Student: What is the target here, and where does the binder sit? These are the two starting sequences.
Target: MTKTVQQTTLHWEAALTVARGALLKGQELGIRVAVAVMDRGGNLLAFARDPGAPFHSAKIAEDKATTSAGFGLPTKQWWPVLEGMNSPGLLAGIAAVPRMVVFGGGVPVYVGQDCIAGVGVSGGSEEEDEICARAGLAAAGLTADPG
Starting binder: EVQLVESGGGLVQAGDSLRLSCTASGRTSNIWAMAWFRQAPGKEREFVSVIIIQLGIIDYADSVRGRFSISADSAKNTVYLQMNSLKPEDTAVYYCAVPDVRKVTNLRKPEQYGHWGQGTQVTVSS

Predicted complex (target, then binder):
């Protein structure tokens, strides 16, 4: 009987590099964002926030990171998946699930086929937030795409 | 790599029940949904049911709603398809599948799935 497993997770230096890269991309785009990097266990690895970011962006960024790390999917993918099930009650109820975000700005972090973390950005449009998250990953030499 | 193994198929009479199982092994940490599809001879693979495992969210094709039920045992990486009130038109090879994490927009579409089992034959005689 196997009693233990090994799991790859994201090193804190890489997580900080991701957060910094996402903030710098936000600055380039002219927006002020909060950035959270979470592991798959729901632990915060890095957080960075422009002081001018909206008040609620910090928690929203954490929830985006948590959602993407937990499922291994960009948060923008959830809305079309749930719409395809054609259940209006489900679409309305999913907003009440704690830490679940079904709109863009969260992306997973992959090494090969393994999701090891998630990145969430909040403060601009959904598209801008995702651009920042992906730029943060690129700054650390990481990817949101499975191999 | 993910491996999917179906079991429980067979030959039954109309009105009977069968229970299919699909067990995932290998690289299972990214499995967030599992689905059943079926393919009758000369036809395209059609959606039967899907479960989003950690949320317990379930969808069924209209043709099986009320007769089939999907469930999951996440501790065993296994999903089940309980098929009741079987009809000859349910005759098909039944496949389980997991979504392709790279691009998922509609869980009813077979092209959204990246890993498939070998299939199990279900034959319903009248």

Tutor: The target is a bacterial cobalamin adenosyltransferase, or perhaps one domain of it; enzymes of this name attach an adenosyl group to vitamin B12. The binder is a nanobody, a single antibody domain that binds through three loops, CDR1 to CDR3. Both chains are numbered sequentially. Every structure and outcome we discuss is computed by a prediction model; none is measured in the lab.

The site is mostly greasy. Target helices offer F71, W78, V81, L82, M85 and L90, with P80 and P146 nearby. One edge is polar, with R40, Q113 and D114. In the starting model, binder CDR1 covers the polar edge and also reaches L73 and W78 through W32. CDR2 lays I52, L55 and I57 on the greasy helices, and CDR3 runs past Q77, P80, V81 and P146.

Student: The first round is I57L, in CDR2. I57 touches target M85 and L90. What does the edit do?

Tutor: It is expected to make no real difference, so the starting design stays the best design so far. L57 keeps L90 but loses M85. Both side chains are greasy and similar in size, which probably explains the small effect.

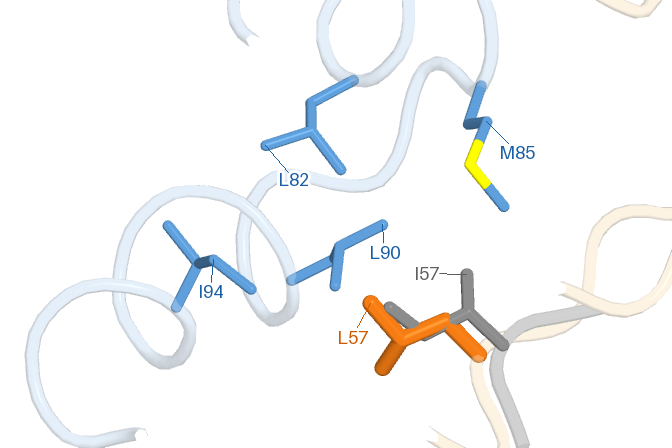
Close-up of I57L, with the old side chain gray, the new one orange, and target residues L82, M85, L90 and I94 blue. These views use one predicted model apiece and draw its polar contacts as dashes; the description keeps to bonds found in a majority of the models.

Student: Next is S29D in CDR1. S29's backbone hydrogen-bonds to target R40. Does a negative charge suit that spot?

Tutor: The prediction shows no clear change, and the edit is not kept. D29 holds the backbone bond and adds a salt bridge to R40, but it also sits close to D114, which carries the same charge. Attraction and repulsion may roughly cancel. Over in CDR3, V104 loses its backbone hydrogen bond to Q77.

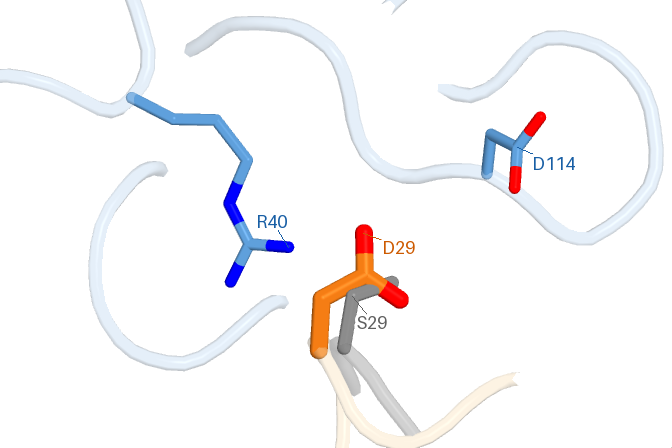
Close-up of S29D beside target residues R40 and D114.

Student: Now three edits at once: I52T and L55Y in CDR2, and V101I in CDR3. I52 packs against target W78 and M85, L55 against F71, W78 and M100, and V101 against P146.

Tutor: Together they are expected to hurt badly, so all three are dropped. The model no longer places the binder reliably, so no new contacts can be read. I52T does put a smaller, more polar side chain against a greasy surface, but this round can't say which edit is to blame.

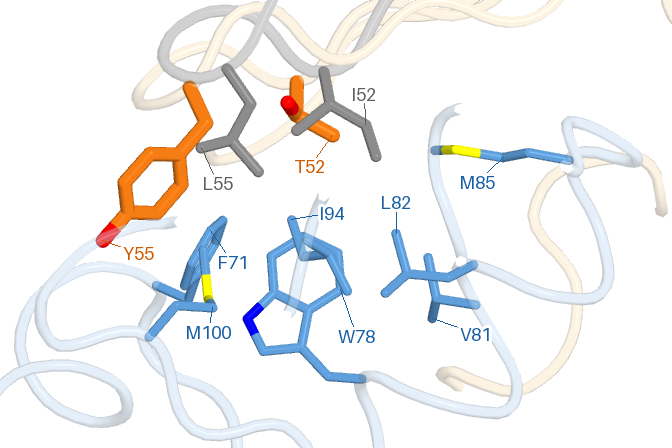
Close-up of L55Y and I52T, with target residues F71, W78, V81, L82, M85, I94 and M100.

Student: Then R27T, in CDR1. R27 rests on target Q113 and forms a salt bridge with D114. What happens when the charge goes?

Tutor: Surprisingly little: the edit is expected to leave binding about where it was, and the best design so far keeps R27. T27 is left with only a slight touch on D114. It seems this salt bridge at the polar edge contributes little to the predicted binding.

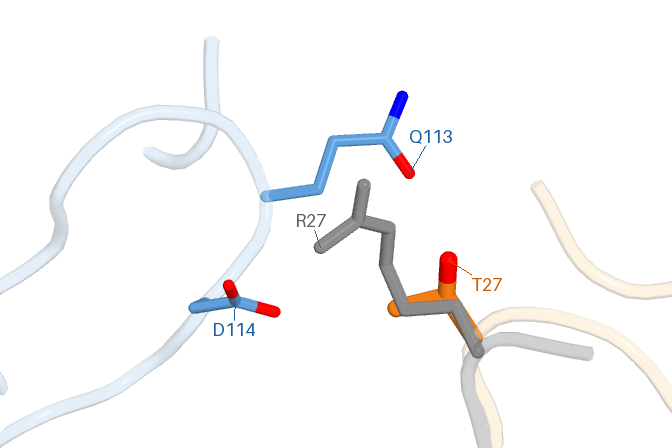
Close-up of R27T near target residues Q113 and D114.

Student: The following round combines R27T with W32S in CDR1 and V104S in CDR3. W32 packs against target L73 and W78; V104 packs on V81 and its backbone bonds to Q77.

Tutor: This set is expected to hurt a great deal, and none of it is carried forward. The predicted placement becomes unreliable. R27T alone makes no real difference, so suspicion falls on the other two, both of which swap a greasy side chain for a small polar one. The round can't separate them.

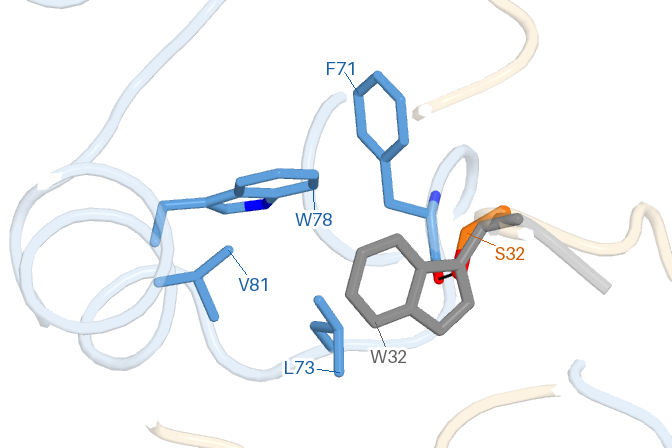
Close-up of W32S, with target residues F71, L73, W78 and V81.

Student: Another trio: N30A and W32Y in CDR1, with I57V in CDR2. N30 hydrogen-bonds to target R40 and to the backbone of Q113.

Tutor: The combination is expected to hurt, though less severely than the last one, and it is rejected. Again the model gives no dependable placement, so the fate of each contact is unknown. W32Y keeps an aromatic ring but adds a hydroxyl, I57V trims a greasy side chain, and N30A removes a polar one. Any of them could be responsible.

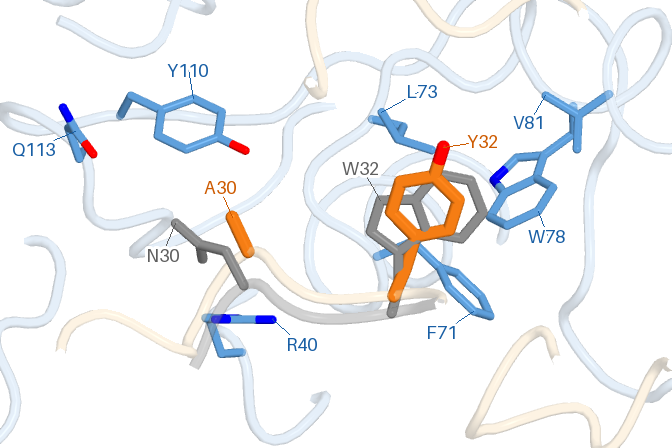
Close-up of W32Y and N30A, with target residues R40, F71, L73, W78, V81, Y110 and Q113.

Student: T105H is a single edit in CDR3, where T105 lies against target P80. Is the bigger ring useful?

Tutor: Not noticeably; the prediction is level with the best design so far, which stays unchanged. H105 still lies against P80 and picks up no new partner, which fits the flat result.

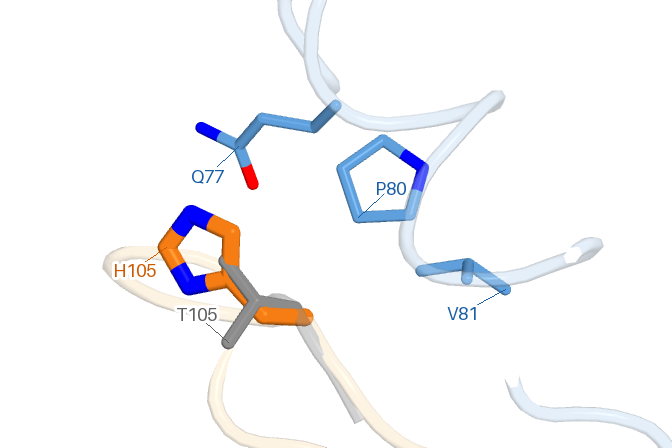
Close-up of T105H, with target residues Q77, P80 and V81.

Student: Also in CDR3 comes K103I. K103 only grazes target Q77. Can such a marginal position matter?

Tutor: Yes, this edit is expected to help, and I103 joins the best design so far. I103 itself still only grazes Q77. The visible gain is next door but one, where V101's backbone now hydrogen-bonds to Q77. Losing a positive charge that had no acidic partner may also help, but the contacts don't settle it.

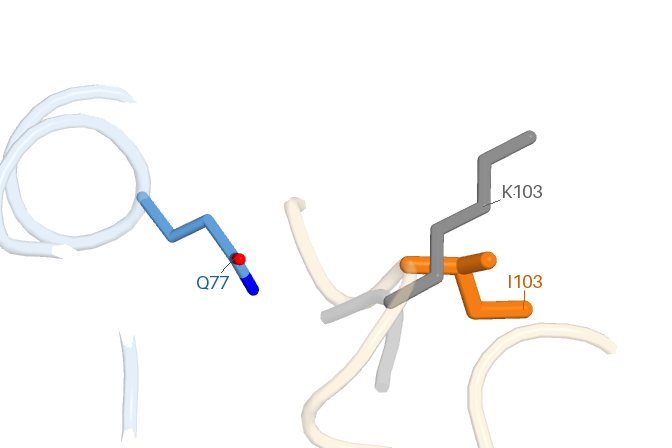
Close-up of K103I beside target residue Q77.

Student: With I103 in place, L55T is tried alone. L55 now packs on target F71 and W78.

Tutor: It is expected to hurt badly, so L55 stays. T55 manages only a light touch on F71. Q54 gains a hydrogen bond to the backbone of G70, but V101 loses its bond to Q77, and T105 loses both P80 and a backbone pairing with V81. Threonine is probably too small and too polar to fill leucine's place on this greasy surface.

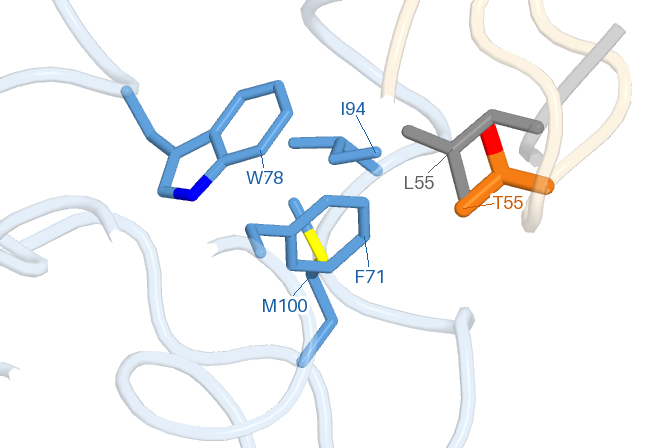
Close-up of L55T, with target residues F71, W78, I94 and M100.

Student: N30G strips the side chain from a CDR1 position that hydrogen-bonds to target R40 and to the backbone of Q113. What does that cost?

Tutor: Almost nothing: the edit is expected to be neutral, and N30 remains for now. G30 has no lasting contact with the target, and V101 also loses its packing on P146. The contacts alone would suggest a penalty, so they don't explain this result.

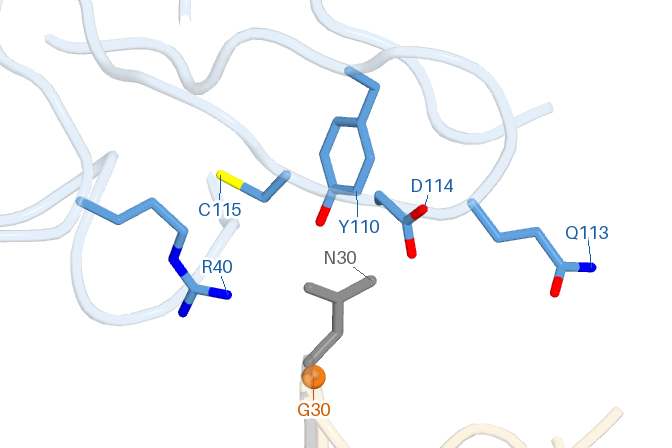
Close-up of N30G, with target residues R40, Y110, Q113, D114 and C115.

Student: V101S goes into CDR3. V101 packs on target P146, and its backbone bonds to Q77.

Tutor: A large loss is predicted, and V101 is retained. S101 only brushes G72, L73, Y110 and P146, and the backbone bond to Q77 is gone. T105 also loses its backbone pairing with V81. The likely reason is that serine is smaller and more polar than valine, so it packs poorly here.

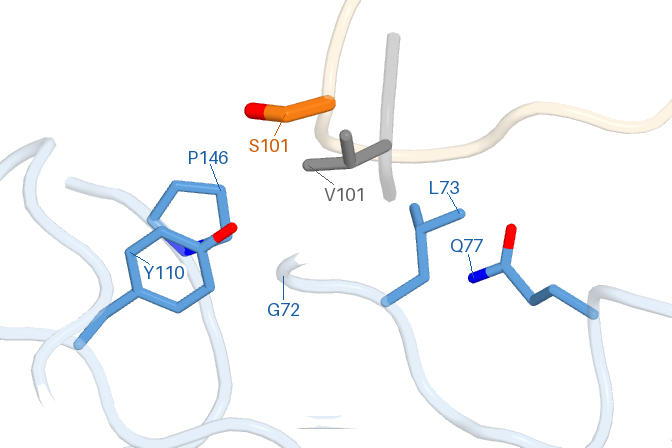
Close-up of V101S, with target residues G72, L73, Q77, Y110 and P146.

Student: W32F returns to CDR1, where W32 packs on target L73 and W78. How does a smaller aromatic ring do?

Tutor: It is expected to help, and F32 becomes part of the best design so far. F32 keeps L73 and W78 and adds F71, although N30 loses its hydrogen bond to R40. A purely greasy aromatic ring seems to suit this greasy patch.

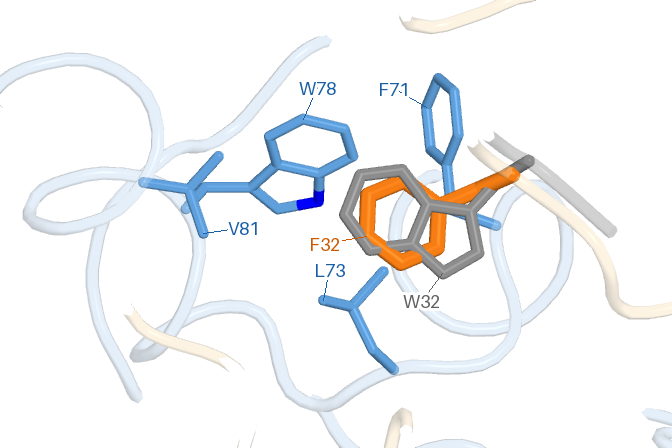
Close-up of W32F, with target residues F71, L73, W78 and V81.

Student: Three edits now go onto that design: R27Q and N30G in CDR1, and H115L in CDR3. R27 contacts target Q113 and D114, N30 now packs on Y110, and H115 has no steady contact.

Tutor: As a set they are expected to help, and all three are carried forward. Q27 gives up the salt bridge but packs on Q113 and D114. G30 lies only loosely against the target, and L115 still doesn't reach it. S29 drops its backbone bond to R40, and its side chain now bonds to D114 and to the backbone of C115. R102 gains packing on D145. The credit can't be divided among the edits.

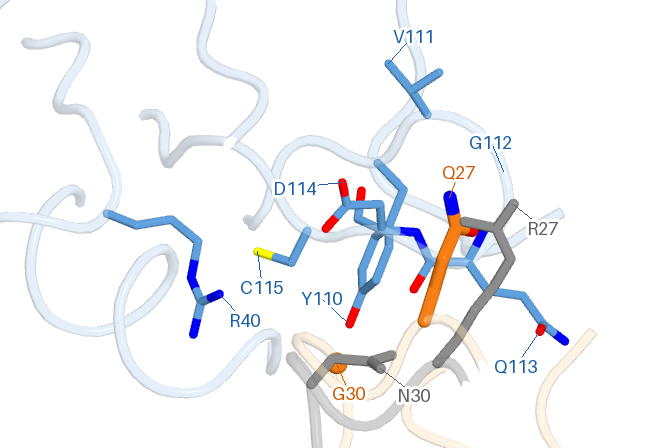
Close-up of N30G and R27Q, with target residues R40, Y110, V111, G112, Q113, D114 and C115.

Student: S29T then tests that newly bonded CDR1 position. Does an extra methyl group change anything?

Tutor: No meaningful change is expected, so S29 stays. T29 keeps the hydrogen bonds to D114 and the backbone of C115, and adds packing on R40 and C115. The hydroxyl is preserved, which may be why the two come out level.

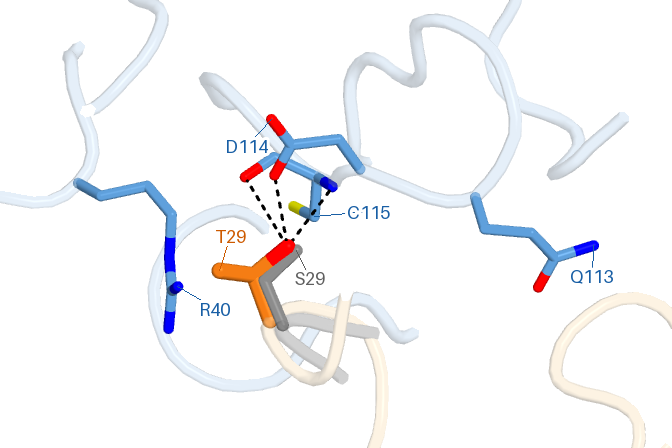
Close-up of S29T, with target residues R40, Q113, D114 and C115.

Student: And S29Y, at the same position but much bulkier?

Tutor: That one is expected to hurt, and it is turned down. Y29 packs on target Q7, R40 and D114 and forms a backbone pairing with C115, but the side-chain hydrogen bonds of S29 are lost, and Q27 no longer packs on Q113. The large ring probably crowds this polar edge.

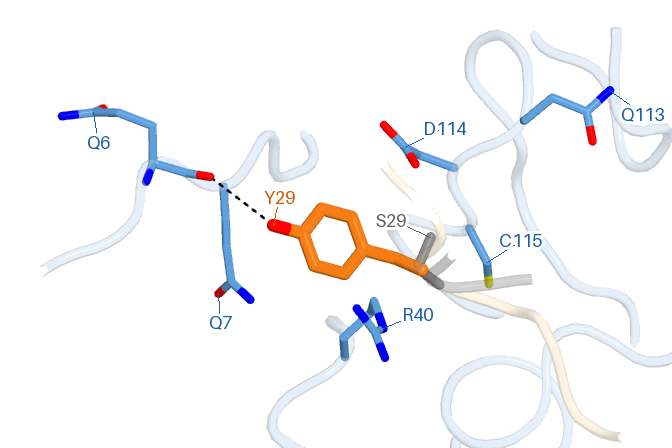
Close-up of S29Y, with target residues Q6, Q7, R40, Q113, D114 and C115.

Student: Next, L55G in CDR2 comes with I103V and N106F in CDR3. L55 packs on target F71 and W78, while I103 and N106 only graze Q77 and V81.

Tutor: The trio is expected to hurt severely, and the best design so far stands. G55 has no steady contact, V103 still grazes Q77, and F106 gains packing on G84. R102 trades its packing on P146 for a hydrogen bond to that residue's backbone. Losing the greasy side chain at 55 is a likely cause, given what L55T does alone, but the round doesn't isolate it.

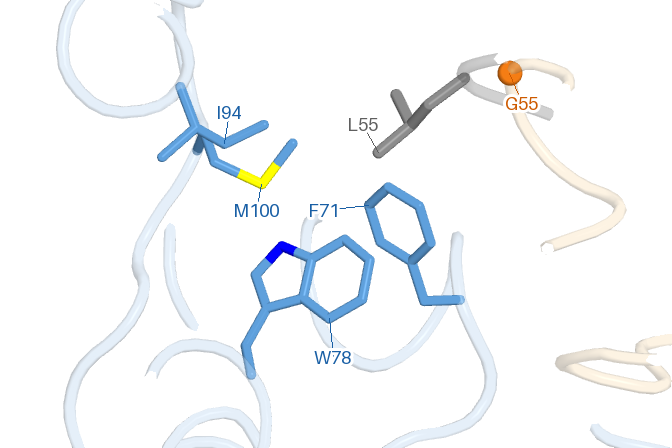
Close-up of L55G, with target residues F71, W78, I94 and M100.

Student: Which design comes out on top?

Tutor: The one carrying R27Q, N30G, W32F, K103I and H115L, which is predicted to be far better than the start.
Final binder: EVQLVESGGGLVQAGDSLRLSCTASGQTSGIFAMAWFRQAPGKEREFVSVIIIQLGIIDYADSVRGRFSISADSAKNTVYLQMNSLKPEDTAVYYCAVPDVRIVTNLRKPEQYGLWGQGTQVTVSS

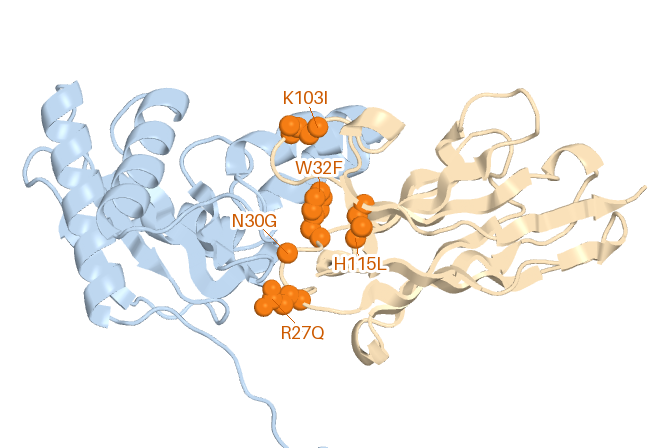
The whole final complex, target pale blue and binder pale orange, with the side chains that differ from the start shown as orange spheres.

Student: So what does this target want from a binder?

Tutor: The predictions favor a greasy core with a modest polar edge. Position 55 should stay leucine, facing F71 and W78: threonine alone is expected to hurt badly, and the sets containing tyrosine or glycine there also fail. Position 101 favors valine against L73, Y110 and P146; serine is poor, and isoleucine is tested only within a failing set.

Position 32 favors phenylalanine on F71, L73 and W78. Tyrosine and serine appear only in losing combinations, so the case against them is weaker. I52 and I57 cover W78, M85 and L90; leucine is tolerated at 57, but polar replacements in this area look risky.

At the polar edge, 29 suits a small side chain such as serine or threonine, not tyrosine. Aspartate there brings no gain. Position 27 doesn't need its positive charge, and glycine is acceptable at 30. At 103, isoleucine is favored over lysine, for reasons the contacts only partly show. The value of L115 remains open, since it is never tested alone. Above all, avoid putting small or polar side chains where the binder meets the greasy helices.